Changing a nanobody against a lipoyl-binding domain

The target, a lipoyl-binding domain-containing protein from the PVC group of bacteria: MKLKMKMPDLSANEAEIEVVRWLIEPGQAVKRGQPLVEVQTDKAVVEVEALATGVLVEHCVAPGAVVTVGQAIAVLEIAELP

The starting nanobody: QVQLVESGGGVVQAGGSLRLSCAASGSISNADILAWYRQAPGNVRRLVAAIIVRDDSENYEDSVRGRFTISRDNAENTVSLQMNSLKPEDTAIYYCNVDFYNRGLGKEYQSWGQGTQVTVSS

Here is the predicted structure of the unmutated complex.
């Protein structure tokens, strides 16, 4: 099952968040809590973490893109359970 | 850990509808993921639908998208799955799952129900 990961609330004053760089590439395994992408808010550079364990399938946004809270940023493929 | 009890399964004709319910013994408002899984005979248990609690977003397996709706009621501590336009391929045991992530320990805690049988006849 593919799980669409949305930009979380980073408690910034402005709604706009800039994608700085991806730390994980499509096809790579990810663990819940692992940093996926660096973003710039009006307050700081922040790492956004994977919300589930699986495989990163897609970057929905490129570096330099400006996104808002709730916008899709990644797709994760969730493994089948034992 | 919360205890989960599913209900609402049964036998239904193709094209019919069922509503599954999952009652939790405690609060689910601080869970990370609320989910329904299913397991057909001879197959692995597969994720069908999930709610990401922090943003209340819904995610569905492609084969059920547009037919199934996951929902929650934090006041009643319930997770539900409305299943419409049922197909014989939807025949499975359906399991409720609640996932908690402790960021301080880096550790997941999952609770599972006993499962409820859904049988769709043609």
């Amino acid at each position: 099952m593919k799980l669409k990961m949305k930009m979380p609330d980073l408690s910034a004053n402005e709604a706009e968040i800039e994608v700085v760089r991806w730390l994980i590439e499509p096809g790579q395994a990810v663990k819940r809590g692992q940093p996926l992408v660096e973003v710039q808010t009006d307050k700081a550079v922040v790492e956004v973490e994977a919300l589930a364990t699986g495989v990163l399938v897609e970057h929905c946004v490129a570096p330099g893109a400006v996104v808002t809270v709730g916008q899709a940023i990644a797709v994760l493929e969730i493994a089948e359970l034992p | 850990q919360v205890q989960l009890v599913e209900s609402g399964g049964g036998v239904v004709q193709a094209g019919g509808s069922l509503r599954l319910s999952c009652a939790a013994s405690g609060s689910i408002s601080n869970a990370d993921i609320l989910a329904w899984y299913r397991q057909a005979p001879g197959n692995v248990r597969r994720l069908v639908a999930a709610i990401i609690v922090r943003d209340d977003s819904e995610n569905y397996e492609d084969s059920v998208r547009g037919r199934f709706t996951i929902s929650r009621d934090n006041a009643e501590n319930t997770v539900s799955l409305q299943m419409n336009s049922l197909k014989p391929e939807d025949t499975a045991i359906y399991y409720c799952n609640v996932d908690f992530y402790n960021r301080g320990l880096g550790k997941e805690y999952q609770s599972w129900g006993q499962g409820t049988q859904v049988t769709v006849s043609s």

The site covers the target's opening strand, Met1 to Lys6, with nearby Pro8, a patch formed by Arg32, Gly33, Glu49 and Leu51, and the tail from Ile78 onward. The nanobody's CDR2 loop lies along the strand, CDR3 faces Arg32 and Glu49, and the framework meets the tail. Residues are numbered sequentially along each chain, not by an antibody scheme.

Every structure and outcome here is a computer prediction, and no binding has been measured. Changes are always in the binder, and each variant is compared with the parent sequence, the best design so far.

1. D55N, S57P and D99E alter Asp55, which grazes the target's Lys6, Ser57, which rests against it, and Asp99, which forms a salt bridge with the target's Arg32. In the prediction, the combination seems to hurt binding. No reliable pose emerges, so the cause cannot be traced.

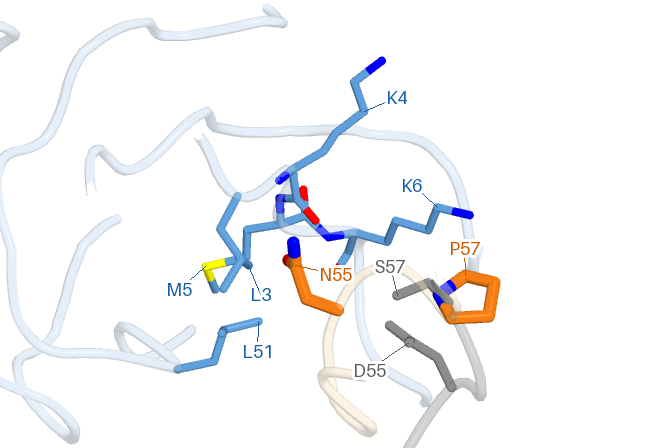
D55N and S57P near the target's Leu3 to Lys6, overlaid on the parent's pose, with old side chains gray, new ones orange and target residues blue. These views use one predicted model apiece and draw its polar contacts as dashes; some don't hold up in repeat predictions, and the text doesn't count them.

2. N59Y replaces a CDR2 asparagine that touches the target's Leu3 and hydrogen-bonds to the backbone of its Lys4. Predicted recognition of the target is much poorer. The model cannot place the binder with confidence, leaving no contacts to explain why.

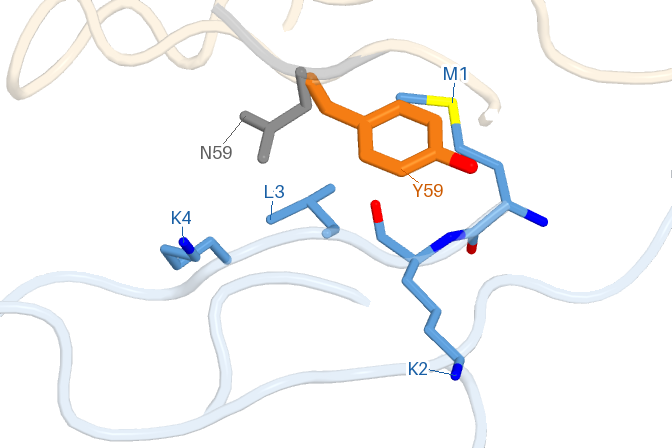
N59Y beside the target's Met1 to Lys4, overlaid on the parent's pose.

3. D55F and S57D change the two residues by the target's Lys6, Y101W replaces a tyrosine that contacts Arg32 and bonds to its backbone, and G106K replaces a glycine with no lasting contact. If we introduce all four, we expect tighter binding, and this becomes the parent sequence. Phe55 covers the target's Lys6, Val69 and Gly70, and Trp101 lies against Arg32 and Gly33. Asp57 forms a salt bridge with Lys6, and Lys106 with Glu49. Added packing and complementary charges probably outweigh the contacts that the binder's Ile52 and Arg54 give up.

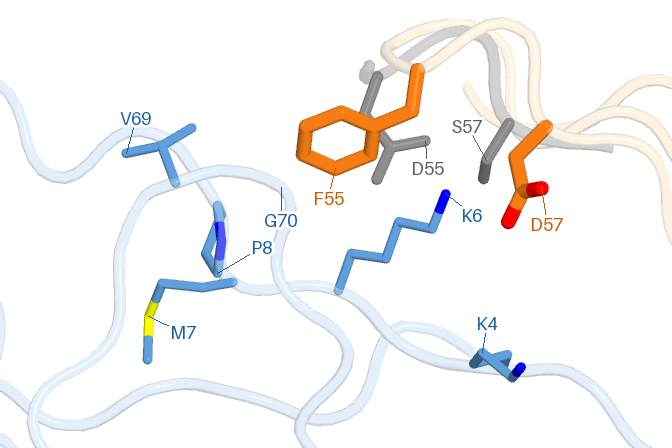
D55F and S57D with the target's Lys6, Val69 and Gly70.

4. I33M, R54A and N59Y alter Ile33 in CDR1, which brushes the target's Arg32 and Leu51, Arg54, which skims Pro8 and Asp9, and Asn59 on the opening strand. With these, predicted affinity falls sharply. The pose is too uncertain to single out a cause.

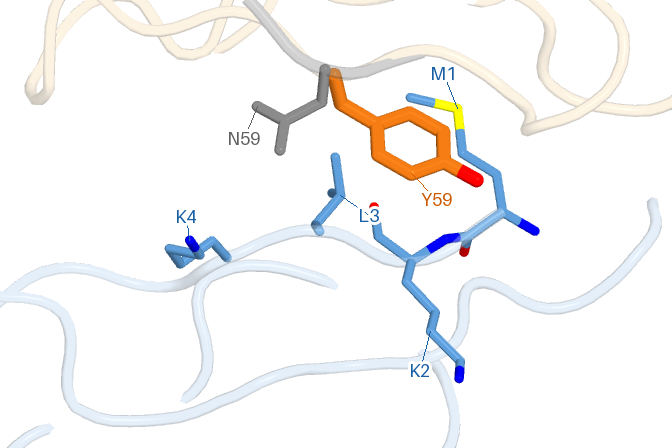
N59Y near the target's Met1 to Lys4, overlaid on the parent's pose.

5. N59Y is now made alone in the current parent, where Asn59 still holds the target's Leu3 and Lys4 backbone. The computed verdict is strongly destabilizing for binding. Tyr59 keeps the hydrogen bond and adds packing on Met1 and Lys4, while the framework loses contact with the target's Ile78 and Leu81. The ring may shift the binder, though the contacts do not clearly explain so large a loss.

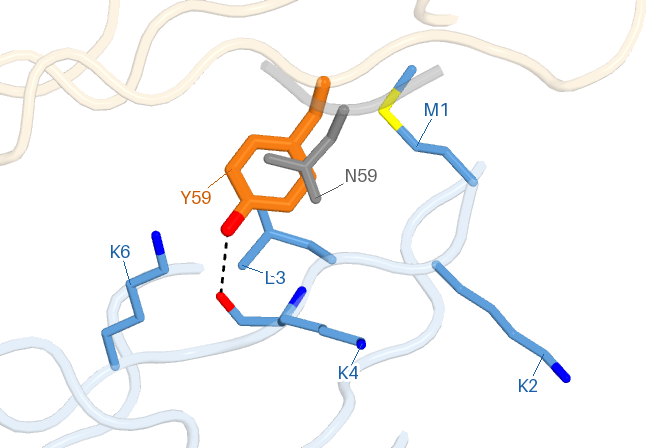
N59Y with the target's Met1, Leu3 and Lys4.

6. D32V, I52T and R54I replace residues in only glancing contact with the target: Asp32 with Arg32, Ile52 with Leu51, and Arg54 with Pro8 and Asp9. The set seems to hurt predicted binding badly, and no dependable pose results. Light contact evidently does not guarantee that residues are free to change.

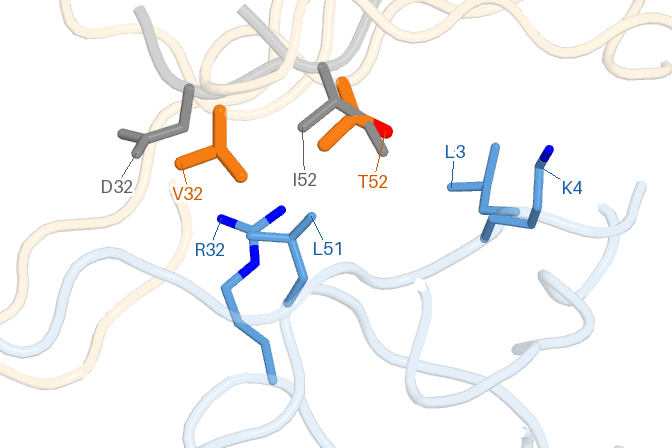
I52T and D32V with the target's Leu3, Arg32 and Leu51.

7. R54D, F55S, D57G and E108R alter Arg54 near the target's Pro8, Phe55 and Asp57 on Lys6, and Glu108, which pairs with Arg32. Modelled recognition is far poorer, and the binder finds no settled position. Removing two salt-bridge partners and setting a positive charge by Arg32 are plausible causes.

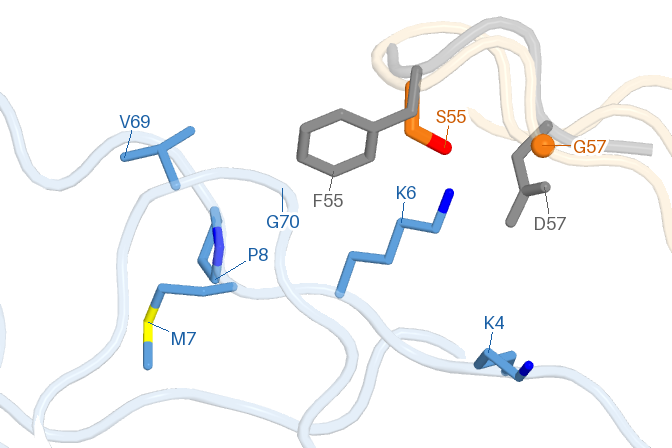
F55S and D57G near the target's Lys6, Val69 and Gly70, overlaid on the parent's pose.

8. I33M alone replaces the isoleucine that brushes the target's Arg32 and Leu51. If we introduce it, we expect steady binding, and the parent is kept. Met33 makes no persistent contact, so little seems to be gained or lost.

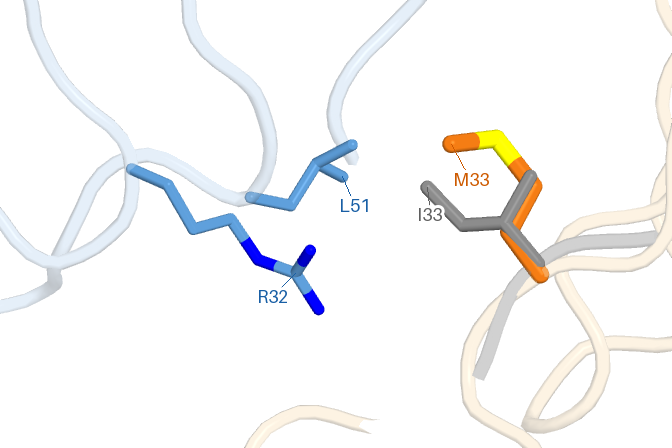
I33M with the target's Arg32 and Leu51.

9. F55D and W101Y restore starting residues where Phe55 covers the target's Lys6, Val69 and Gly70 and Trp101 meets Arg32 and Gly33, while E58T changes a residue with no stable contact. With these, predicted affinity falls. Tyr101 keeps both partners and Thr58 stays out of contact, but Asp55 only grazes Lys6, and Lys106 loses its bridge to the target's Glu49. Either loss could contribute.

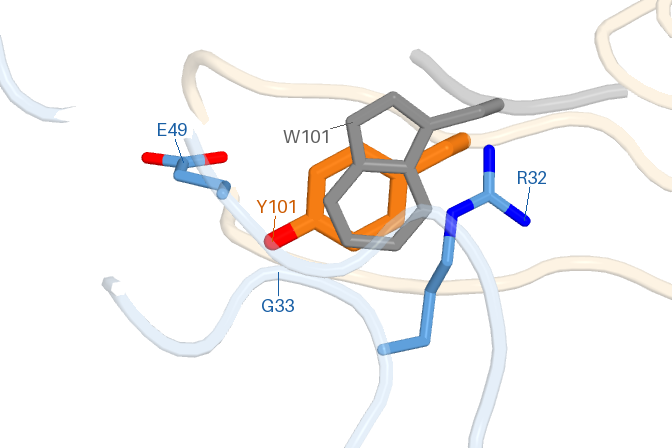
W101Y with the target's Arg32, Gly33 and Glu49.

10. A50F, F55I and N59W alter three CDR2 residues along the target's strand: Ala50, just reaching Met1 and Leu3, Phe55 on Lys6, and Asn59 on Leu3 and Lys4. The predicted effect is strongly destabilizing, with no trustworthy pose. Two large rings may crowd the same stretch of strand.

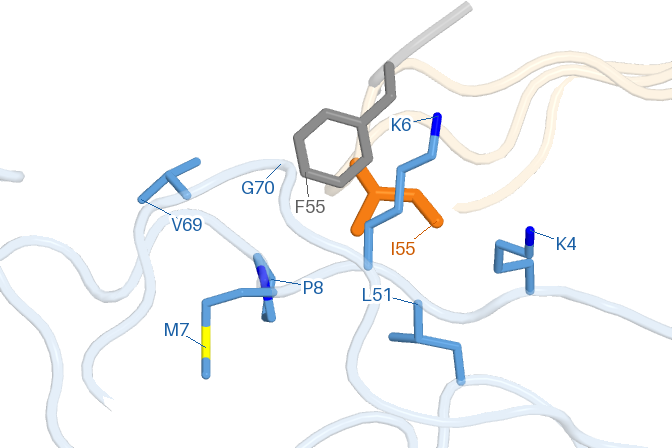
F55I with the target's Lys6, Val69 and Gly70.

11. R54H, N59H, D99V and W101L change Arg54 near the target's Pro8, Asn59 on the strand, and Asp99 and Trp101 on Arg32. Together they seem to hurt modelled binding severely. The pose is unresolved, but valine cannot keep the salt bridge to Arg32, which may be part of the cost.

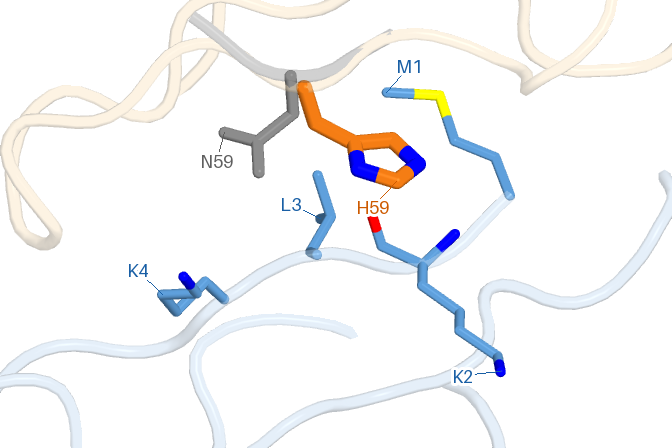
N59H beside the target's Met1 to Lys4, overlaid on the parent's pose.

12. A50Y enlarges the alanine that just reaches the target's Met1 and Leu3. Predicted recognition is much poorer. Tyr50 lies against both and bonds to the Lys4 backbone, but Asn59 loses the target's Leu3 and Lys106 loses Glu49. The ring appears to win its contacts at other residues' expense.

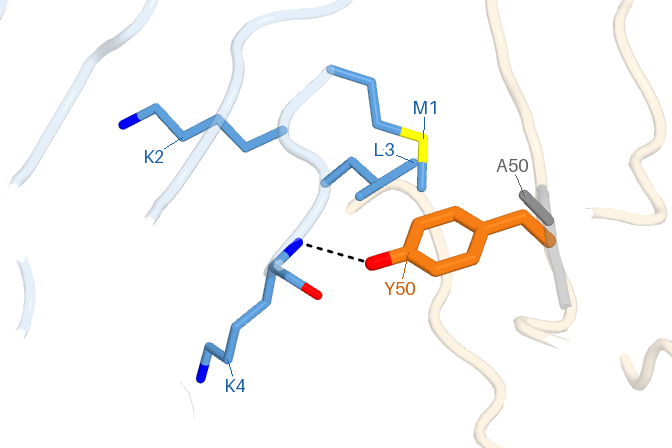
A50Y with the target's Met1, Leu3 and Lys4.

13. F55E replaces the ring covering the target's Lys6, Val69 and Gly70. If we introduce it, we expect looser binding. Glu55 only skims Lys6 and Pro8 and forms no salt bridge, so it apparently offers nothing in exchange for the lost packing.

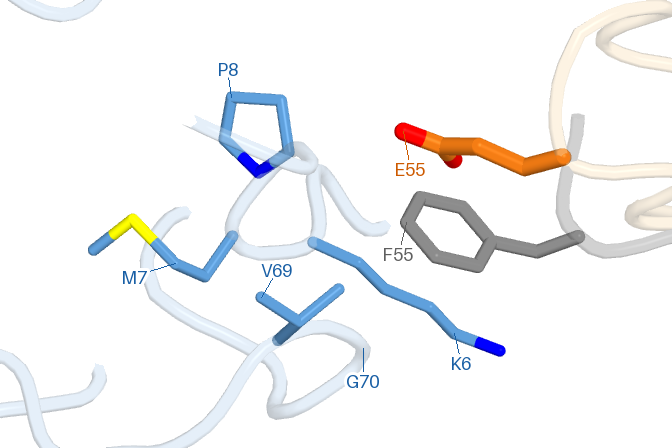
F55E with the target's Lys6, Pro8, Val69 and Gly70.

14. I33M, A50L and N59Y alter Ile33 near the target's Leu51, Ala50 near Met1 and Leu3, and Asn59 on Leu3 and Lys4. With these, predicted affinity rises, giving a new parent sequence. Met33 and Ile52 settle on the target's Leu51, Leu50 meets Leu3, and Tyr59 covers Met1 and Leu3 while keeping the Lys4 backbone bond, although some framework contacts with the tail go. Since I33M alone was neutral and N59Y alone costly, the changes probably cooperate, perhaps with Leu50 completing a hydrophobic cluster around Leu3.

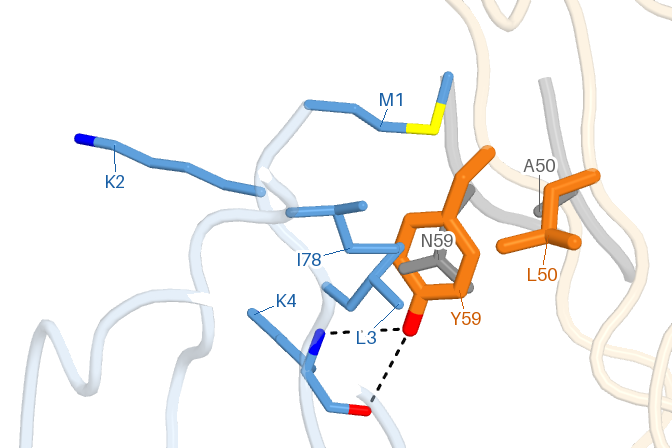
N59Y and A50L with the target's Met1, Leu3 and Lys4.

15. I52L, F55L and Y59D alter Ile52 on the target's Leu51, Phe55 on Lys6, Val69 and Gly70, and Tyr59 on the strand. The computed verdict is strongly destabilizing. Leu52 keeps Leu51, but Leu55 makes only faint contact, and Asp59 loses the Lys4 bond while placing a charge against nonpolar Met1 and Leu3. Both effects are likely to be unfavorable.

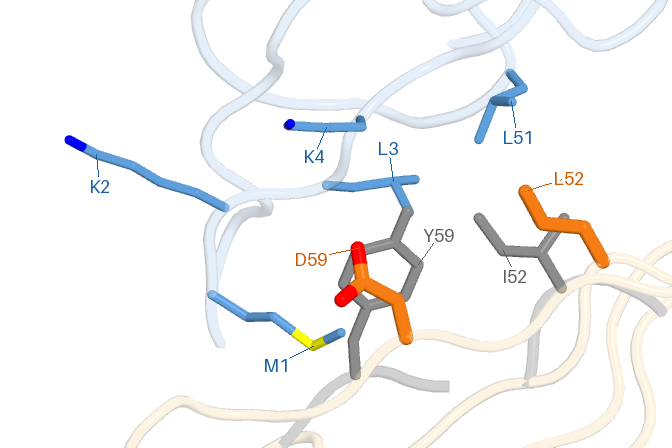
Y59D and I52L with the target's Met1, Leu3, Lys4 and Leu51.

16. F55Q exchanges the ring on the target's Lys6, Val69 and Gly70 for an amide. It seems to help predicted binding, and the variant becomes the parent sequence. Gln55 hydrogen-bonds to the target's backbone at Lys4 and Lys6 and packs against Met5 and Lys6, although the binder's Arg46 and Arg54 lose salt bridges. Unlike glutamate, glutamine can both donate and accept hydrogen bonds, which probably suits an exposed strand edge.

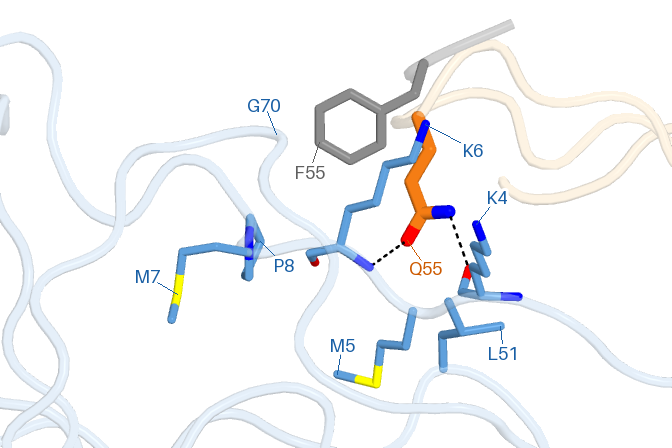
F55Q with the target's Lys4, Met5 and Lys6.

17. Y59I replaces the tyrosine that covers the target's Met1 and Leu3 and bonds to Lys4. Predicted recognition is far poorer. Ile59 keeps only Leu3, and the framework loses contacts with the target's Glu80 and Pro82. A hydrophobic side chain alone seems insufficient without tyrosine's reach and hydrogen bond.

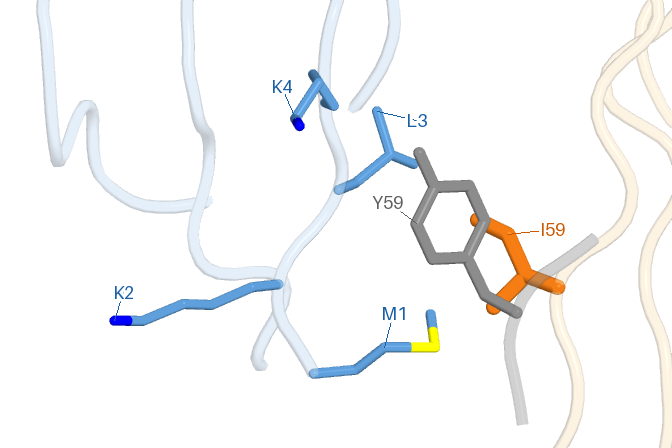
Y59I with the target's Met1, Leu3 and Lys4.

The best design is variant 16, predicted to bind far better than the start, with a confidently modelled interface. It carries I33M, A50L, D55Q, S57D, N59Y, Y101W and G106K: QVQLVESGGGVVQAGGSLRLSCAASGSISNADMLAWYRQAPGNVRRLVALIIVRQDDEYYEDSVRGRFTISRDNAENTVSLQMNSLKPEDTAIYYCNVDFWNRGLKKEYQSWGQGTQVTVSS

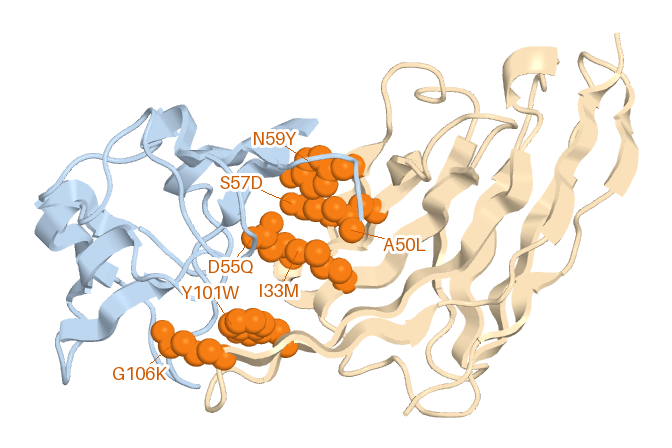
The final complex, with the target pale blue, the binder pale orange and side chains that differ from the start as orange spheres.

The predictions favor a binder that grips the target's opening strand through both backbone and side chains. Gln55 and Tyr59 supply hydrogen bonds to the backbone, Leu50, Ile52 and Tyr59 gather around Leu3, and Asp57 pairs with Lys6. Tyr59 is favored only in designs that also carry Met33 and Leu50.

Beside the strand, the target's Leu51 takes nonpolar contact from Met33 and Ile52. Its Arg32 is met by acidic Asp99 and Glu108 and aromatic Trp101, and its Glu49 by basic Arg103, while the framework rests on the tail. Support for these positions comes mainly from modelled contacts and combined changes.

The predictions argue against an aromatic ring at binder position 50, an acid at 55, a residue at 59 that gives up the backbone bond and, less certainly, removing the acids that face Arg32. They favor side chains that fit together over any single residue's gain in contact.